The target was a MoaD/ThiS family protein from Flavobacteriaceae. Its binding site combined a stretch of β-strands with neighbouring loops and the C-terminal tail.

Target sequence: MEITILTFGILSDLLEKEEFQVQLTPEMNVLNFKQYLLENFSKLNGYSNFSVAINETYASDDTIIKEKDIIALIPPVSGG

Starting nanobody (VHH): EVQLVESGGGLVQAGGSLRLSCVASGITSESKLMAWYRQPPGNERDWVATIIEGREQFADSVKGRFTVSRDNAKNTLYLQMNSLEPEDTATYYCWDLRNRIWGQGTLVTVSS

Folding the sequences together gives this model.
């Protein structure tokens, strides 16, 4: 299934892309998607605390990603 | 057709404040994810802030000085900029995810 990924802040710098598409296996959840990202984009190692939003709504690790979803990678909240 | 129009930019002394507005017009004005970016003169566009579901994220360079707010009744996104520094000089743009569009930008110049 084709998924669009949007990035912000440090995540855009690390991936050198603000928007791109990936092909994922069907029925992948957010937890598995985060693992996919860390395996396929090693520059994200050390920044694994980003949040995932699906279609403008924060998603839990158990949320199933569906075809044509738009995923936003949100940097961690600003704070000490 | 959806349009984003930024306003509120201008010349301000260092240490001063400005509030930028981004007014959305058109059919789909209730984007849940919006962002502010800025482009310093002669440089690439930099991320400033994102707001999604009332949660805000800021670039390290503006943390504690800038805040973001929304007025959904007016379809307006605000960027409150305090304690401005010359390094904040840039054209500021808003962006919305739902329509994948940018505004035309508003210039902020901070003099020392």
């Amino acid at each position: 299934m084709e998924i669009t990924i949007l990035t912000f802040g440090i995540l855009s710098d690390l991936l050198e892309k603000e928007e791109f598409q990936v092909q994922l296996t069907p029925e992948m959840n957010v937890l598995n998607f985060k693992q996919y990202l860390l395996e396929n984009f090693s520059k994200l190692n050390g920044y694994s605390n980003f949040s995932v939003a699906i279609n403008e709504t924060y998603a839990s690790d158990d949320t199933i990603i569906k075809e044509k979803d738009i995923i936003a990678l949100i940097p961690p909240v600003s704070g000490g | 057709e959806v349009q984003l129009v930024e306003s509120g930019g201008g010349l301000v002394q260092a240490g001063g404040s400005l509030r930028l507005s981004c007014v959305a017009s058109g059919i789909t004005s209730e984007s849940k994810l919006m962002a502010w970016y800025r482009q310093p003169p002669g440089n690439e566009r930099d991320w400033v802030a994102t707001i999604i579901e009332g949660r805000e994220q800021f670039a390290d360079s503006v943390k504690g000085r800038f805040t973001v707010s929304r007025d959904n009744a007016k379809n307006t996104l605000y960027l409150q900029m305090n304690s401005l520094e010359p390094e904040d000089t840039a054209t500021y743009y808003c962006w919305d995810l739902r329509n994948r569009i940018w505004g035309q930008g508003t210039l902020v110049t901070v003099s020392s």

All structures and binding outcomes described here were computed, and none was measured. Residues are numbered sequentially along each chain, without an antibody scheme, and mutations always refer to the binder.

## Round 1: Arg100Asn

Arg100Asn made for a far worse predicted binder. This CDR3 arginine had formed a salt bridge with target Glu19, which a short, neutral asparagine cannot make. The mutant could not be placed reliably, so blaming the lost bridge is an inference.

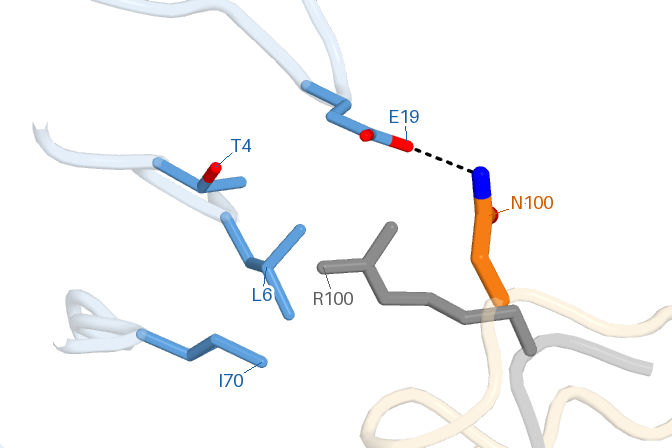
Arg100Asn beside target Leu6 and Glu19, with the old side chain gray, the new one orange and target residues blue. Throughout, dashed lines are the polar contacts of just the one model drawn; the text follows the consensus of the predictions, so the two can differ.

## Round 2: Ile52Ala

In the Ile52Ala mutant, predicted binding was greatly diminished. The CDR2 isoleucine had rested against target Glu56 and Tyr58. No dependable complex emerged, but alanine was probably too small to cover that surface.

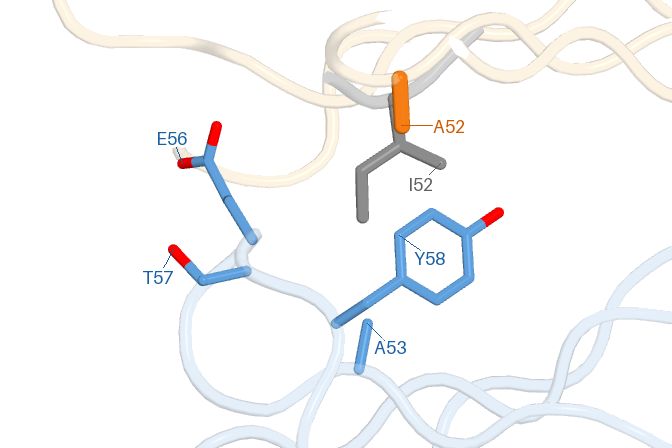
Ile52Ala with target Ala53, Glu56, Thr57 and Tyr58.

## Round 3: Gln57His and Phe58His

Once Gln57His and Phe58His were introduced into CDR2, the nanobody was predicted to bind more tightly, and both were carried forward. His57 kept glutamine's hydrogen bond to target Tyr58 and contact with Ile74, while adding packing against Tyr58 and Val77 and hydrogen bonds to the Pro75 and Val77 backbone. Binder His58 retained a backbone hydrogen bond to target Ser78 and added side-chain bonding and packing there.

Elsewhere, binder Glu56 gained a backbone bond with target Ser78, and binder Leu33 lost contact with target Phe8. Neither mutation could be credited alone.

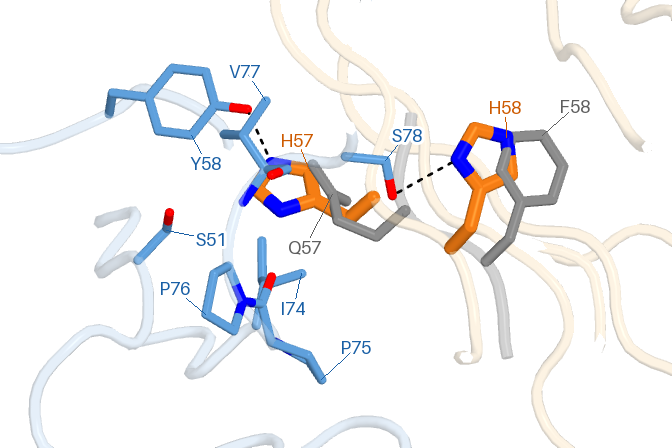
Gln57His and Phe58His with target Tyr58 and Ile74 through Ser78.

## Round 4: Glu56Arg

Glu56Arg gave a worse predicted binder than the best design so far. The CDR2 glutamate had paired backbone to backbone with target Ser78, whereas arginine only grazed target Val77. Binder His58 also stopped packing against Ser78, suggesting a disturbed fit along the tail.

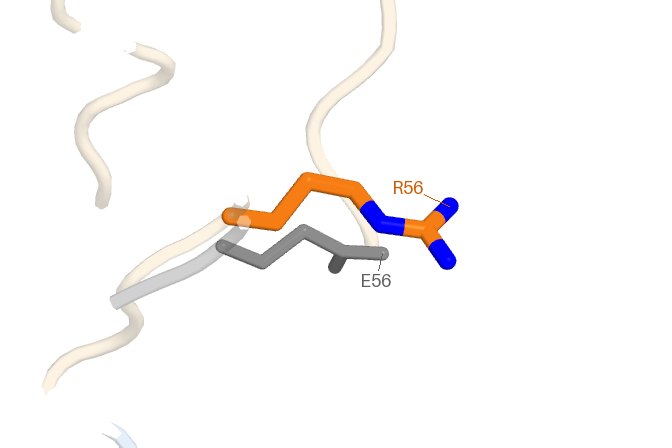
Glu56Arg, with no target residue near enough to be drawn.

## Round 5: Thr50Phe and Leu97Phe

The Thr50Phe and Leu97Phe double mutant showed diminished binding in the prediction. In CDR2, Phe50 pressed against target Phe8 and Ile74, which threonine had scarcely reached. In CDR3, Phe97 added target Phe8 and Ala72 to leucine's partners, Leu6 and Glu56. However, binder Glu56 lost its bond with target Ser78, and binder His57 its packing against target Tyr58 and Val77. The added bulk may have displaced CDR2, though neither ring was tested alone.

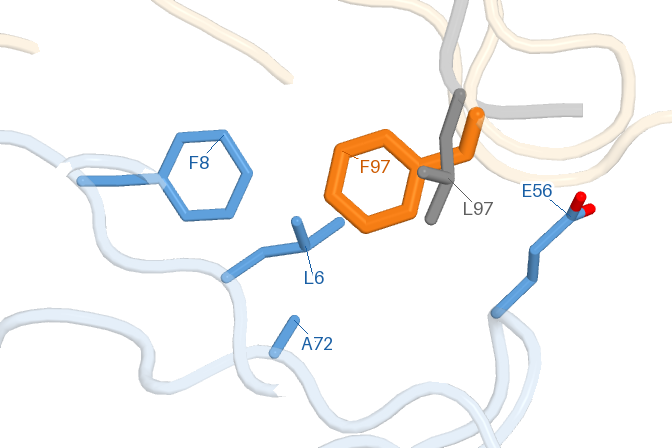
Leu97Phe with target Leu6, Phe8, Glu56 and Ala72.

## Round 6: His57Asp

With His57Asp in place, modelled binding became far weaker. Histidine had engaged target Tyr58, Ile74, Pro75 and Val77, and the mutant had no reliable binding geometry. A carboxylate was probably ill suited to nonpolar side chains and backbone carbonyls.

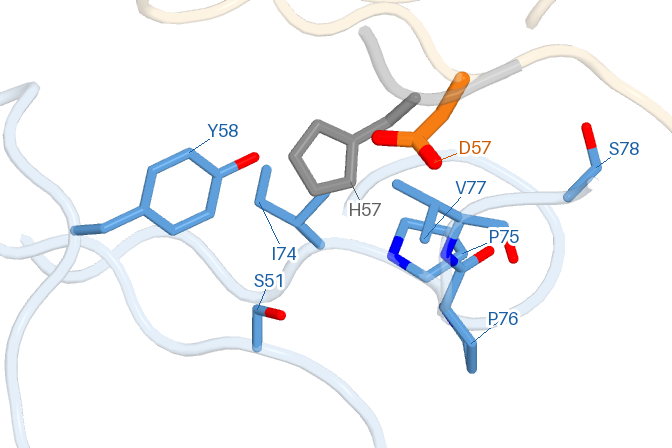
His57Asp with target Ser51, Tyr58 and Ile74 through Ser78.

## Round 7: His57Asn

His57Asn made for a worse computed binder. Asparagine kept the hydrogen bond to target Tyr58 and contact with Ile74, but lost histidine's other packing and its bonds to the tail backbone. Binder Glu53 also let go of target Tyr58, and binder Glu56 of target Ser78. The small amide apparently replaced only part of the ring's function.

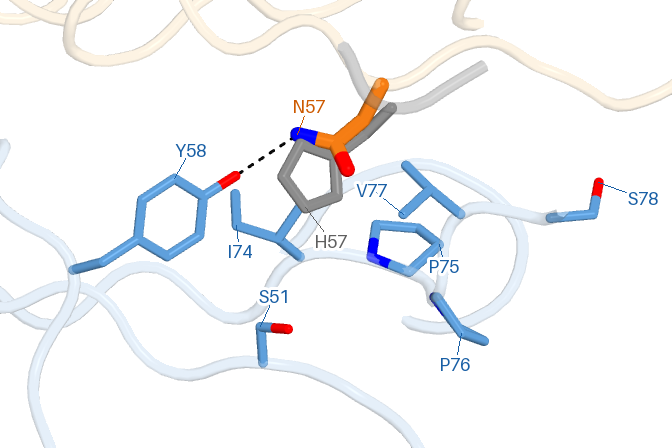
His57Asn with target Ser51, Tyr58 and Ile74 through Ser78.

## Round 8: Ile52Leu

In the Ile52Leu mutant, predicted binding was enhanced, and this became the best design so far. Leucine preserved packing against target Glu56 and Tyr58 and a backbone hydrogen bond to Tyr58, while giving up contact with Thr57. Binder Leu33 regained target Phe8. Considered alongside alanine, this suggested a need for hydrophobic bulk, with leucine's branching the better fit.

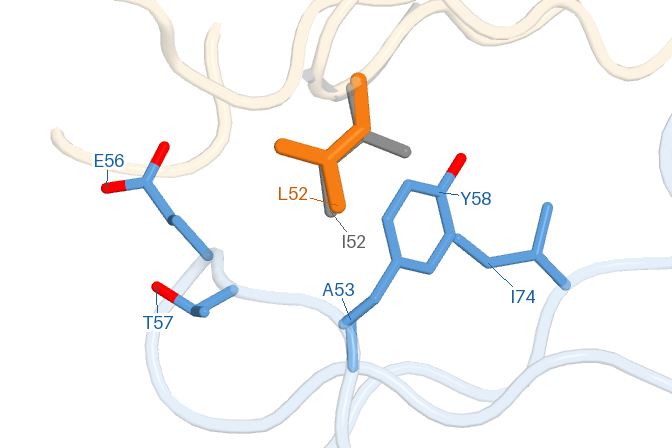
Ile52Leu with target Glu56, Thr57, Tyr58 and Ile74.

## Round 9: Leu97Asn

Once Leu97Asn was introduced, the nanobody was expected to bind far more weakly. Leucine had lain against target Leu6 and Glu56, while asparagine merely brushed these and Phe8. Binder His57 also lost its bond to the target Val77 backbone. A polar amide was likely a poor match for this largely hydrophobic patch.

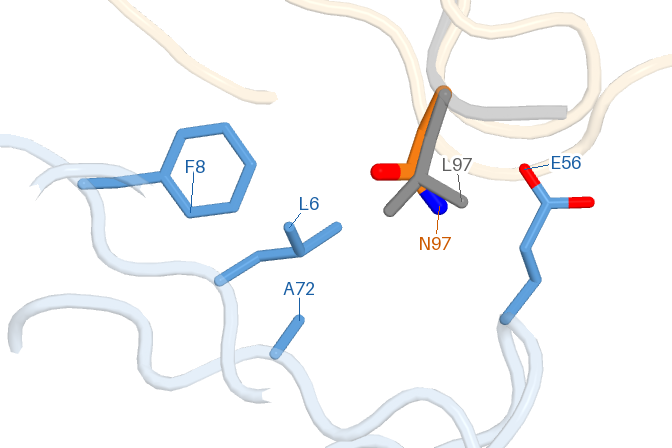
Leu97Asn with target Leu6, Phe8, Glu56 and Ala72.

## Round 10: His58Met

His58Met left predicted binding essentially unchanged, and histidine stayed. Methionine kept the backbone bond to target Ser78 and replaced the side-chain hydrogen bond with packing, while binder Lys63 lost contact with that serine. Histidine's side-chain bond thus appeared replaceable.

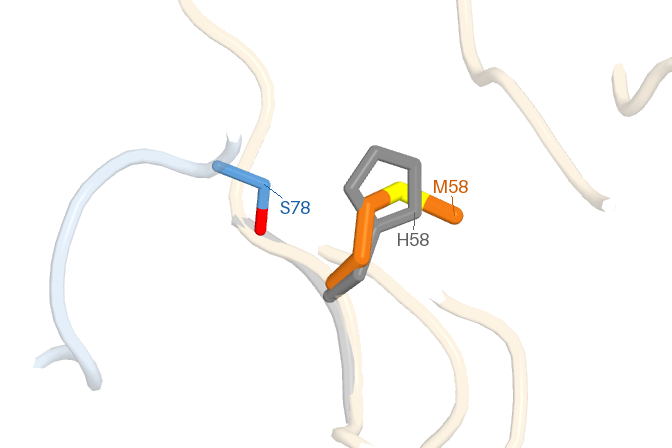
His58Met with target Ser78.

## Round 11: Trp95Val

For the Trp95Val mutant, computed binding was sharply diminished. The CDR3 tryptophan had packed against target Phe8, but valine made no lasting contact, presumably for lack of reach. Binder Leu33, Thr50 and Arg55 lost their packing with target Phe8, Ile74 and Val77, respectively. New packing by binder Leu97 on target Phe8 and binder Arg100 on target Glu19 did not compensate.

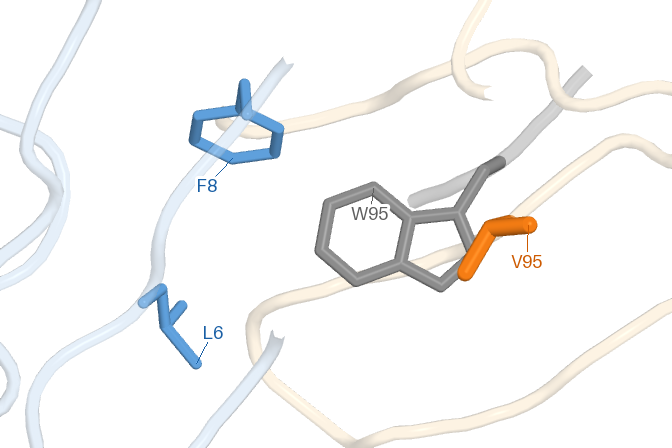
Trp95Val with target Leu6 and Phe8.

## Round 12: Arg55Tyr

With Arg55Tyr, modelled binding became neither appreciably tighter nor weaker, and arginine was retained. Both side chains lay against target Tyr58 and Val77, suggesting that this CDR2 position offered surface more than charge.

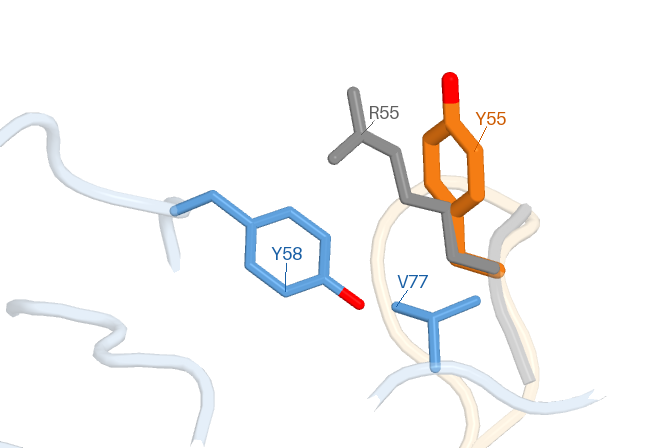
Arg55Tyr with target Tyr58 and Val77.

## Round 13: Arg100Lys

Arg100Lys made for a roughly equivalent predicted binder and was not adopted. Lysine maintained the salt bridge with target Glu19. Given the asparagine result, a long, positively charged side chain seemed to be what mattered.

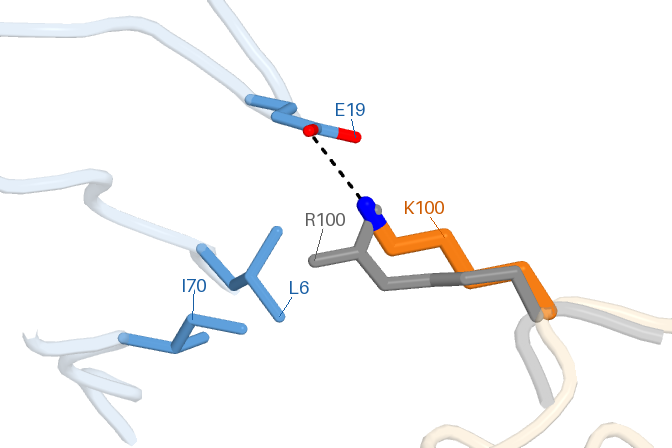
Arg100Lys with target Leu6, Glu19 and Ile70.

## Round 14: Glu56Gln

The Glu56Gln mutant showed enhanced predicted binding and was carried forward. Glutamine kept the backbone pairing with target Ser78, extended it to Gly79 and packed against that glycine. A neutral side chain may suit the tail better than either glutamate or arginine, although the contacts did not establish why.

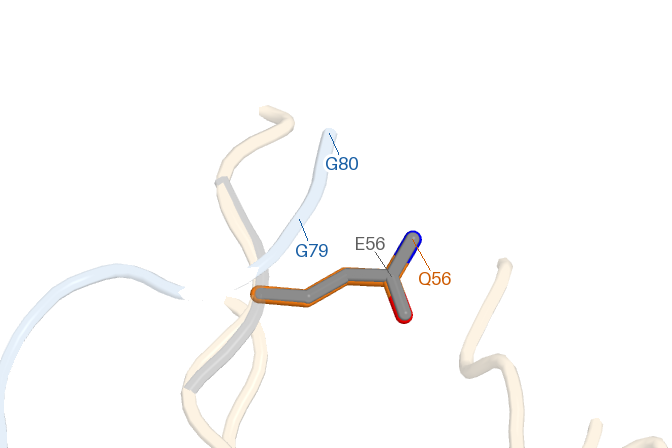
Glu56Gln with target Gly79 and Gly80.

## Round 15: Glu30Asp

After Glu30Asp was introduced, expected affinity stayed about the same, and glutamate was kept. Neither residue at this CDR1 position touched the target consistently, which probably explained the indifference.

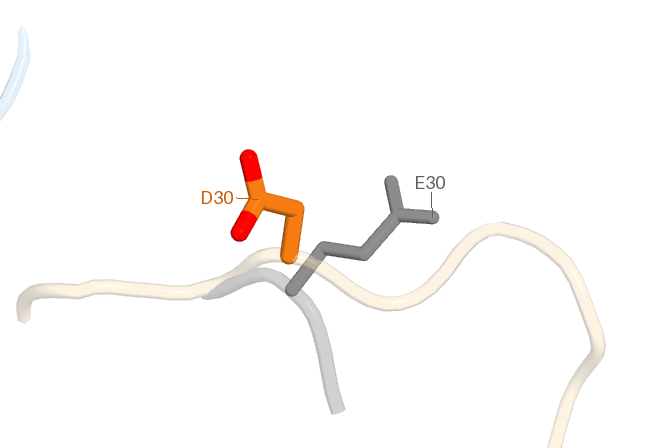
Glu30Asp, with no target residue close enough to appear.

## Round 16: His58Gly

His58Gly produced a worse predicted binder. Glycine retained the backbone bond to target Ser78 but lost the side-chain bond, and binder Gln56 lost its hold on target Gly79. Since methionine had been tolerated, a side chain here may have served mainly to steady the loop.

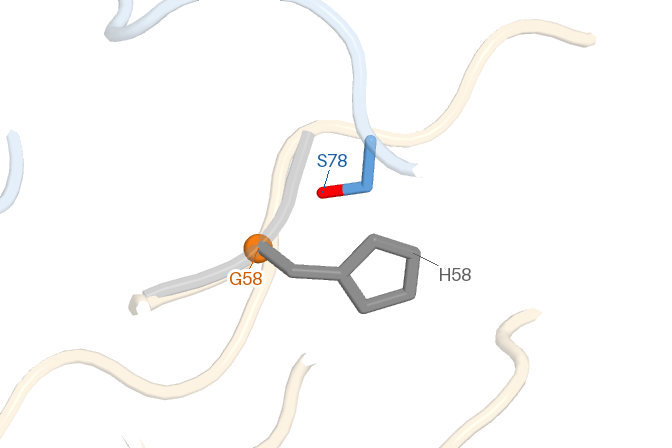
His58Gly with target Ser78.

## The final design and the target's preferences

The best design overall came from round 14 and carried Ile52Leu, Glu56Gln, Gln57His and Phe58His, all in CDR2. It was predicted to bind far better than the starting nanobody, with a confidently modelled interface.

Final sequence: EVQLVESGGGLVQAGGSLRLSCVASGITSESKLMAWYRQPPGNERDWVATILEGRQHHADSVKGRFTVSRDNAKNTLYLQMNSLEPEDTATYYCWDLRNRIWGQGTLVTVSS

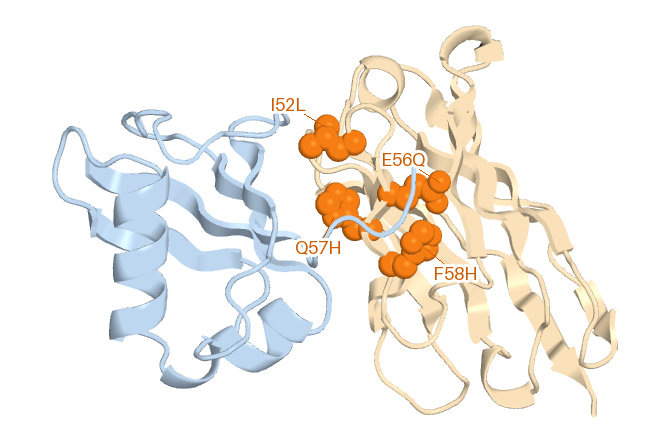
The final complex, with the target pale blue, the binder pale orange and side chains that differ from the start as orange spheres.

The predictions favored a CDR2 that followed the target's tail while holding target Tyr58. In the binder, this meant leucine at 52, neutral glutamine at 56, histidine at 57 for both packing and hydrogen bonding, and a substantial side chain such as histidine or methionine at 58. In CDR3, they favored a large aromatic at 95 against target Phe8, leucine at 97 against target Leu6, and arginine or lysine at 100 opposite target Glu19. Binder Lys32, Leu33 and Arg98 also engaged target Glu56 but were never varied, while binder positions 30 and 55 tolerated the substitutions tried.

The predictions disfavored cutting back the binder's side chains at 52, 58 or 95, placing arginine at 56 or aspartate or asparagine at 57, making 97 polar, and removing the charge at 100. They also disfavored paired phenylalanines at 50 and 97, whose extra packing came with lost contacts along the tail.